The target is an AraC family ligand binding domain-containing protein from Mycobacterium tuberculosis.

Target sequence: MSENSHHRLATTSLTLPPGARIERHRHPSHQIVYPSAGAVSVTTHAGTWITPVNRAIWIPAGCWHQHKFHGHTQFHGVALDPQRYRGGPATPTVLAVNPLMRELIIACSVSYTHL

Starting binder: MIEEELKGLKSRESLLKMLFLLIEYQDDDSIDEFEVLFKVFKILKNHPDIKDEVIKKIKKAFKRYVEDHPEEVKEYLKEL

Structure prediction before any mutation:
Amino acid sequence: MSENSHHRLATTSLTLPPGARIERHRHPSHQIVYPSAGAVSVTTHAGTWITPVNRAIWIPAGCWHQHKFHGHTQFHGVALDPQRYRGGPATPTVLAVNPLMRELIIACSVSYTHL
Amino acid sequence: MIEEELKGLKSRESLLKMLFLLIEYQDDDSIDEFEVLFKVFKILKNHPDIKDEVIKKIKKAFKRYVEDHPEEVKEYLKEL
Repeated sequence: MSENSHHRLATTSLTLPPGARIERHRHPSHQIVYPSAGAVSVTTHAGTWITPVNRAIWIPAGCWHQHKFHGHTQFHGVALDPQRYRGGPATPTVLAVNPLMRELIIACSVSYTHL
Repeated sequence: MIEEELKGLKSRESLLKMLFLLIEYQDDDSIDEFEVLFKVFKILKNHPDIKDEVIKKIKKAFKRYVEDHPEEVKEYLKEL
């Protein structure tokens, strides 16, 4: 039972109503936050962004954050283990989401309910 | 090399690695993003463990991307 030394990685795909939110939290994994429909506000120590369907936000491991959802939102949170995925932005960063990245994010988020 | 890193990986791990490569290269001005995109697409379309329904969606998205960026992708069209 060696996995109790870190927070559980939570790759998630959720349908959320207007006004929903995920309360402030952090975890030891990197996270990509992406709305495939609707929009999400993400608040970190570096500020608050609203990301529409052509943008995502990269949240580095250990960075506290919260989400608010605007309109009917299809939310995708993709978690990446920093030991396996070294590199990436060191601070919360807005990413451009092209159609290939969109489909990769969606595909990664649909069946990642383990660990 | 990307192809060797993906050999033997399960479909979800391969998709996640491909996604991370795209993110890593997006912030590196010394790397041609379109070269990375075409390499990722080439590996993805031929990956033995990715479900056909996922491949179909990704091929459609890639076709749309090519149509939206004709000048940037012309030199890579032989990969399609």

Every structure and outcome here was computed, and none has been confirmed by experiment.

The first design, E13S, was predicted to bind far better than the starting binder. In the binder's first helix, E13 had formed a salt bridge with R84 in a target loop, and serine replaced this with a hydrogen bond. Binder M18 and I58 also gained contact with target L104, and binder D27 with target P89. The shorter side chain may have let the helix settle more closely. This became the best design so far.

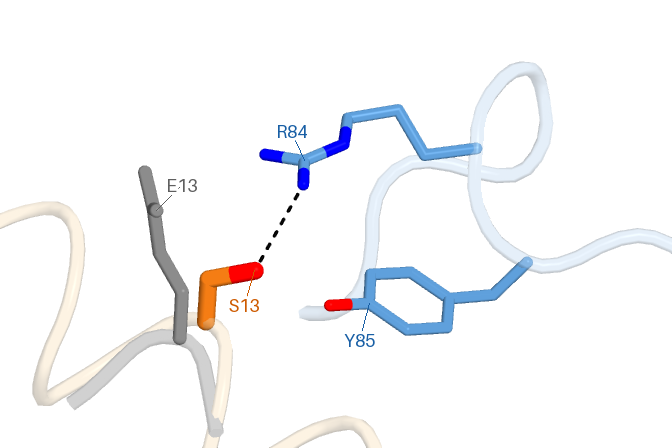
E13S beside target R84 and Y85, with the old side chain in gray, the new one in orange and target residues in blue. Dashes in these pictures mark polar contacts in a single prediction; the text counts only contacts that most of the models share.

R12K left predicted binding about the same. Arginine in the first helix had lain against target T11 and hydrogen-bonded to it, whereas lysine only grazed target T113. The T11 contact appeared dispensable, and the substitution was not kept.

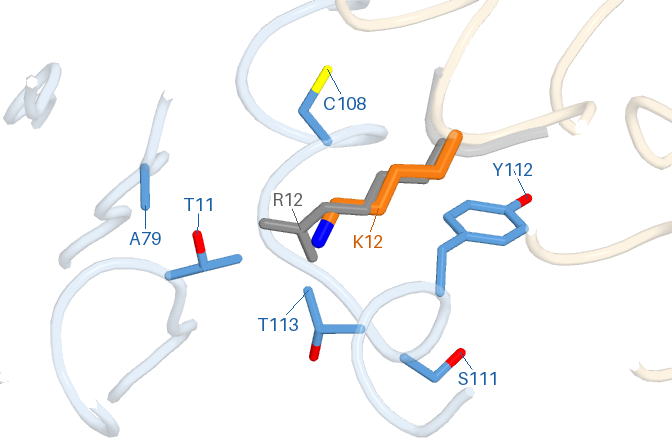
R12K with target T11, Y112 and T113.

G8A also made little predicted difference and was set aside. Glycine, early in the first helix, had no lasting target contact. Alanine generally suits a helix better, but here its methyl group only brushed target Y112.

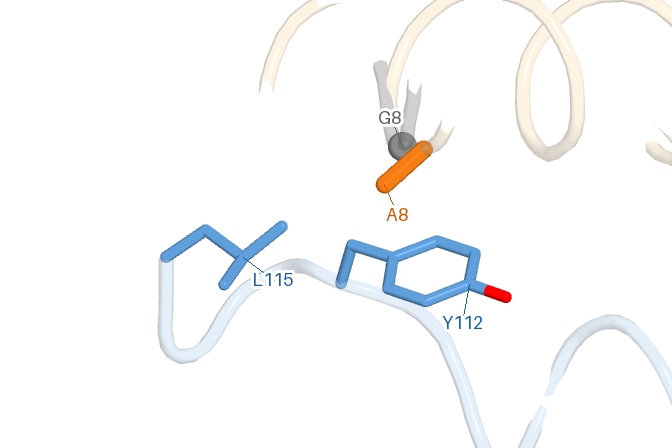
G8A near target Y112 and L115.

With R12Y+L15V+F20E+D27T, the binder was predicted to bind about as well as the best design so far. Along the first helix, tyrosine kept the hydrogen bond to target T11 and added C108 and Y112, valine reached target L104 and C108 as well as A107, and threonine stayed against target P89. Glutamate gave up F20's contacts with target W58 and R86 through G88 but formed a salt bridge with R84, while binder S13 lost its bond to that arginine. Gains and losses may have cancelled, and the set was not kept.

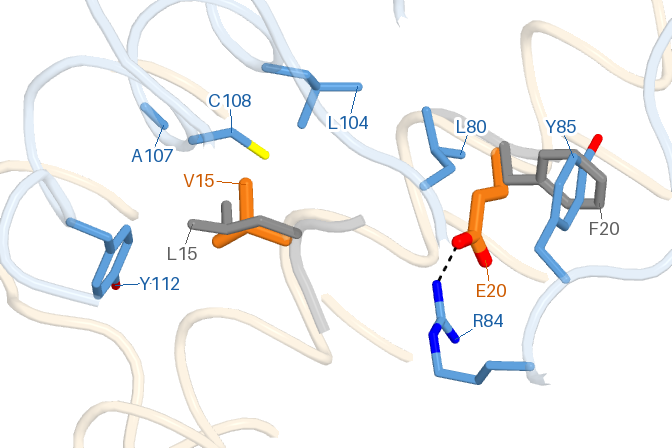
F20E and L15V with target L80, R84, Y85, L104, A107 and C108.

Predicted binding was essentially unchanged by I55M, which was left behind. Neither side chain at this third-helix position held a contact with the target, and small shifts elsewhere brought no net benefit.

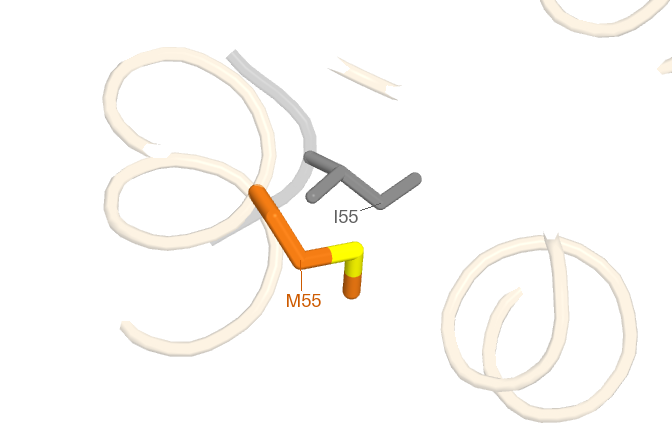
I55M, with no target residue close enough to be drawn.

S13G was predicted to bind far worse. The serine's hydrogen bond to target R84 disappeared, glycine scarcely reached target Y85, and binder D27 left target P89. Simply shortening E13 was therefore unlikely to explain serine's advantage. Its hydroxyl probably helped, and glycine's flexibility may also have unsettled the helix. Serine stayed.

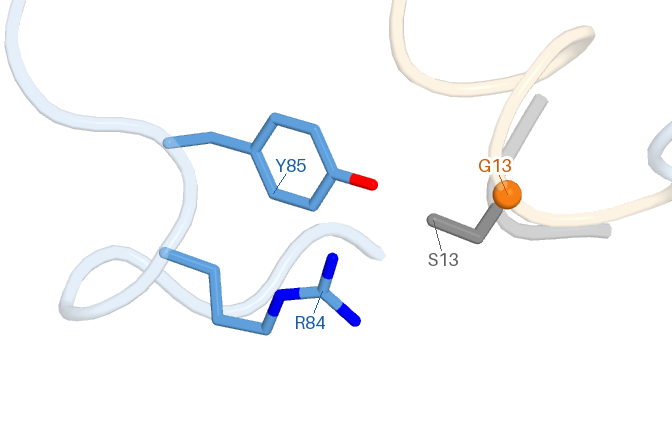
S13G beside target R84 and Y85.

I23T gave about the same predicted binding and was not adopted. Isoleucine in the first helix had rested on target I32, W58 and L95, all in strands. Threonine lost I32 but held the others, suggesting that a smaller branched side chain could cover enough of this hydrophobic patch.

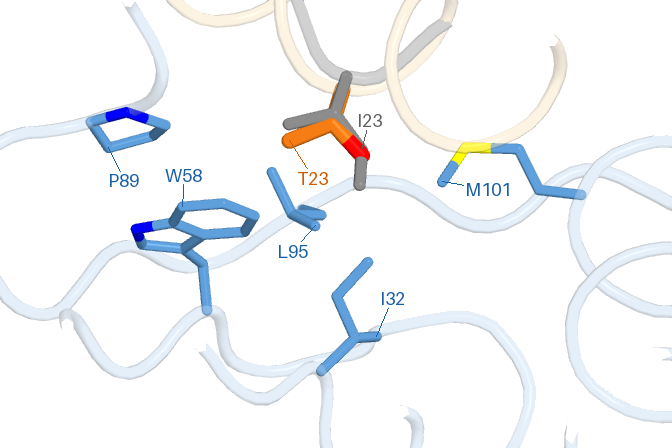
I23T with target I32, W58 and L95.

The combination S13E+L15I+F20E+K51Y was predicted to bind worse and was dropped. E13 restored the salt bridge with target R84, and I15 extended from target A107 to L104 and C108. E20 retained only target L80 and Y85, both of which binder L16 lost, and Y51 in a binder loop gave up lysine's contact with target H114. Undoing E13S was a plausible cause, though the other substitutions may have contributed.

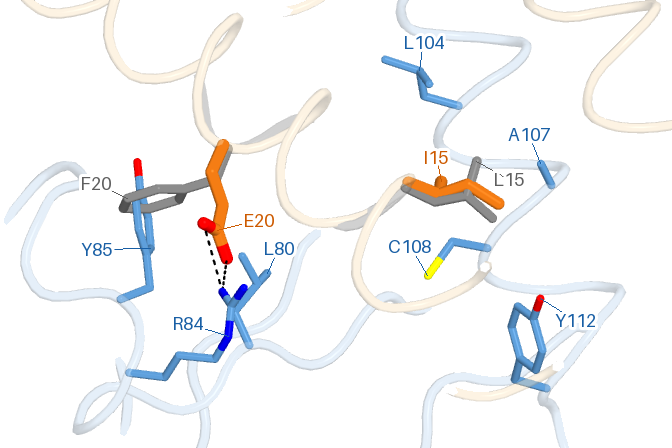
F20E and L15I with target L80, R84, Y85, L104, A107 and C108.

R12A+L19K+F20M+E24D was predicted to bind far worse and was discarded. The binder could not be placed reliably, so its new contacts were unknown. All of these substitutions lay in the first helix, where L19 had nestled among target I32, M101, L104 and I105. Burying a charged lysine there would probably be costly, but this design did not isolate that effect.

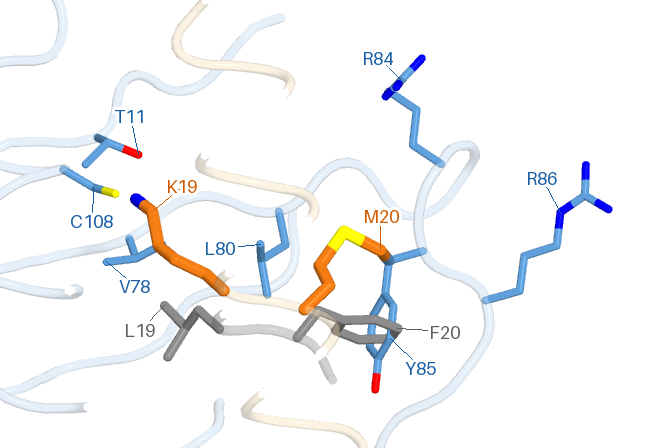
F20M and L19K with target V78, L80, Y85 and C108.

E5N had no appreciable effect on predicted binding and was not retained. Near the start of the first helix, glutamate had made no steady target contact, and asparagine came only just within reach of target L115.

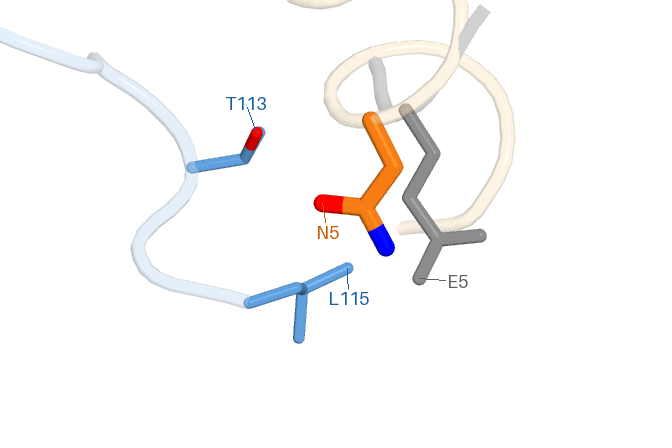
E5N near target T113 and L115.

The prediction for F62Y was likewise about level with the best design so far. Both rings lay against target L100 from the binder's third helix, and the added hydroxyl found no target partner. Phenylalanine remained.

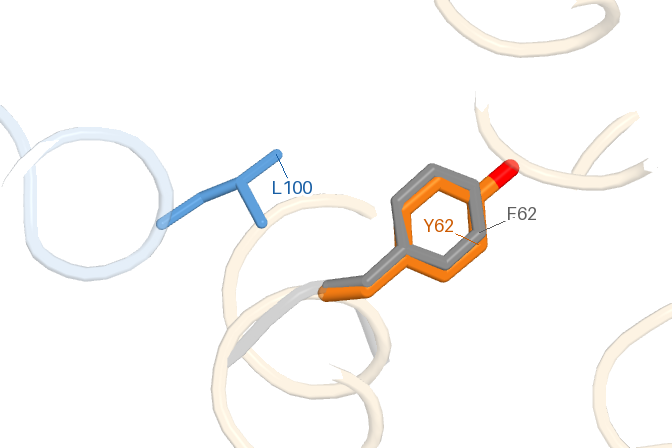
F62Y against target L100.

F20M on its own was predicted to bind about equally well and was not carried forward. Methionine kept phenylalanine's contacts with target W58, L80 and Y85 but let go of the loop from R86 to G88, where binder E24 picked up G87. A flexible hydrophobic chain evidently could stand in for the ring, so F20M alone did not account for the earlier drop with R12A+L19K+F20M+E24D.

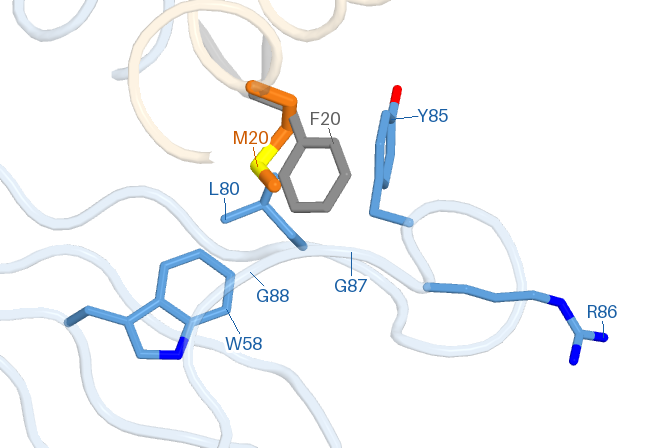
F20M with target W58, L80, Y85 and the R86 to G88 loop.

For S11K+L15Q+F20Y+I58M, the binder was predicted to bind far worse. Like the serine before it, binder K11 made no lasting contact. Q15 only skimmed target L104, A107 and C108, and Y20 kept just target Y85. In the third helix, M58 added target L100 to L104, while binder S13 lost its bond to target R84. Polar groups at 15 and 20 may have fitted poorly on these largely nonpolar surfaces, although the tolerated F20E argued against blaming polarity alone. None of the set was kept.

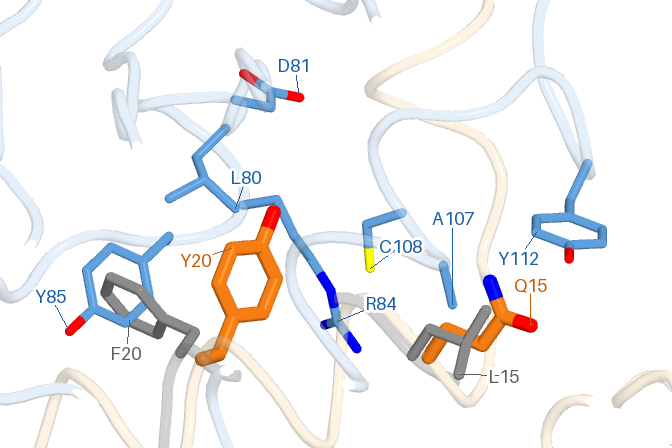
F20Y and L15Q with target L80, Y85, A107 and C108.

R12Y+S13E+F20E+D28N was predicted to bind worse and was also passed over. Y12 spread across target T11, C108, S111 and Y112, and position 28, in a binder loop, remained out of contact. E20 formed a salt bridge with target R84, while E13 had no steady partner. R12Y and F20E had been tolerated together in a design with serine at 13, which cast suspicion on S13E, though the designs differed elsewhere too.

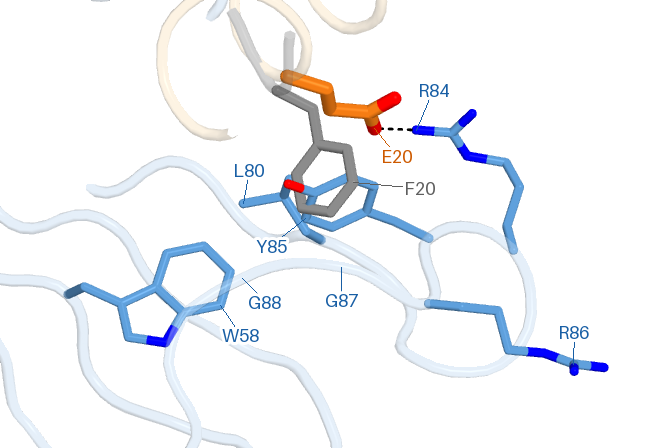
F20E with target W58, L80, R84 and Y85.

The single substitution L16R was predicted to bind far worse. Leucine in the first helix had sat against target L80, Y85 and C108. Arginine kept L80 and Y85 but traded C108 for Y112, and binder M18, L22 and D27 lost their contacts with target L104, L100 and P89, respectively. A long, charged side chain probably suited this hydrophobic site poorly and disturbed the rest of the helix. Leucine was retained.

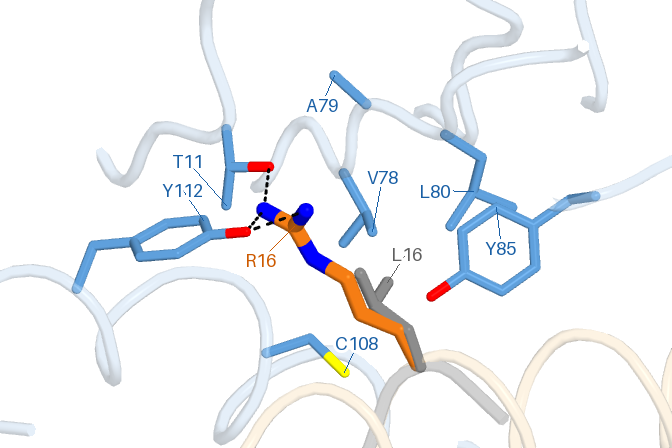
L16R with target L80, Y85, C108 and Y112.

L16A+K51R+V54E+F62M was predicted to bind worse and went no further. Alanine hardly reached the target residues that leucine had covered, and the binder shifted on the target, losing the bond between its S13 and target R84. R51 left target H114 for a faint contact with V110, E54 in the third helix pressed against target A107, and M62 loosened the contact with target L100. An underfilled site at 16 was a reasonable explanation, but could not be separated from the rest.

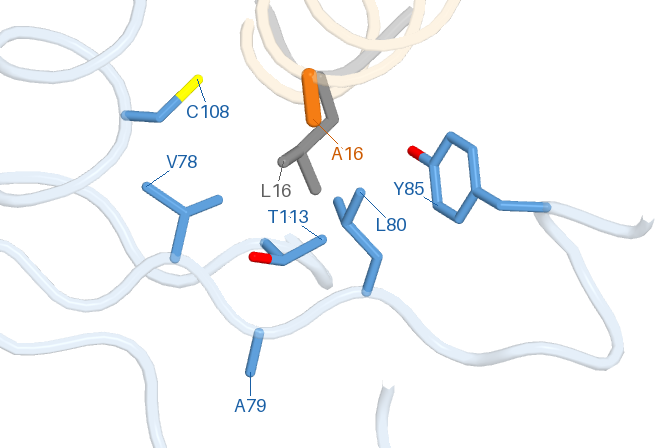
L16A with target L80, Y85 and C108.

With L19Y+F20V+K51E+K57I, the binder was predicted to bind far worse, and no dependable arrangement of the complex emerged. The substitutions replaced the broad hydrophobic contacts of L19 and F20, K51's contact with target H114, and K57's marginal one with target E103. Tyrosine may have been too bulky for the site at 19, or valine too short at 20. The set was discarded.

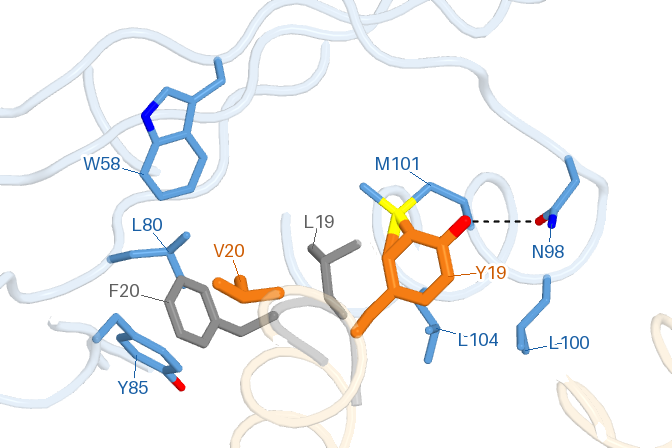
F20V and L19Y with target W58, L80, Y85, M101 and L104.

V54I left predicted binding roughly where it was and was not kept. Both valine and the slightly larger isoleucine merely grazed target A107 from the third helix.

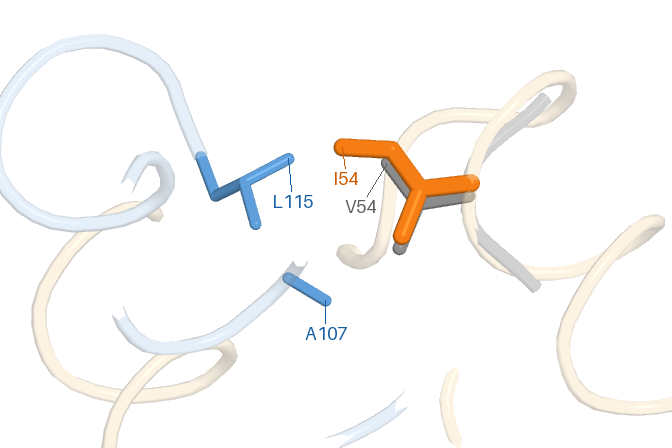
V54I near target A107 and L115.

G8A+L15I+K17N+D27T was predicted to bind better and became the best design so far. In the first helix, A8 now rested against target Y112 and L115, and I15 added target L104 and Y112 to A107. N17 turned lysine's glancing contact with target Y85 into a hydrogen bond, while T27 stayed on target P89. Binder V54 also gained target Y112, though binder L16 lost target L80. Closer packing around Y112 and the new hydrogen bond may both have helped. No single substitution could take the credit: G8A alone had been neutral, and the others were never tried alone.

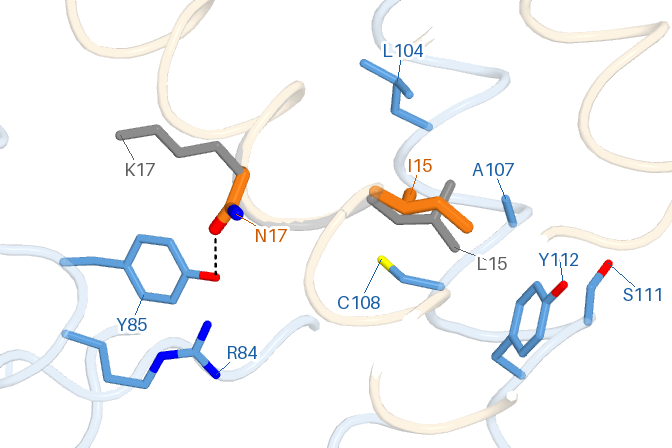
L15I and K17N with target Y85, L104, A107 and Y112.

That design was the best overall. It carried G8A+E13S+L15I+K17N+D27T and was predicted, with a confidently modelled interface, to bind far better than the starting binder.

Final binder: MIEEELKALKSRSSILNMLFLLIEYQTDDSIDEFEVLFKVFKILKNHPDIKDEVIKKIKKAFKRYVEDHPEEVKEYLKEL

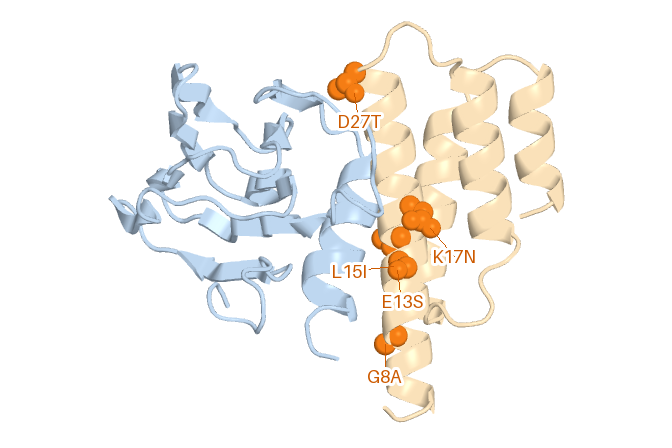
The whole final complex, with the target in pale blue, the binder in pale orange and side chains that differ from the start as orange spheres.

For this target, the predictions favored a binder helix with a hydrophobic face built on positions 15, 16, 19, 20 and 23. Leucine was preferred at 16, by target C108, and at 19, among target I32, M101, L104 and I105, although 19 was only ever changed alongside other positions. Phenylalanine or methionine served at 20, over target W58, L80 and Y85, and isoleucine or threonine at 23. The best design also set small or branched nonpolar side chains at 8, 15 and 54 around target Y112, with I58 and F62 covering target L104 and L100.

Beside that face, the predictions favored short, neutral hydrogen-bonding side chains: clearly serine at 13 for target R84, and more tentatively asparagine at 17 for target Y85. They argued against glycine or glutamate at 13 and arginine at 16, and less directly against alanine at 16 or a charged or bulky residue at 19. The single substitutions tried at 5, 12, 54, 55 and 62 offered little predicted gain.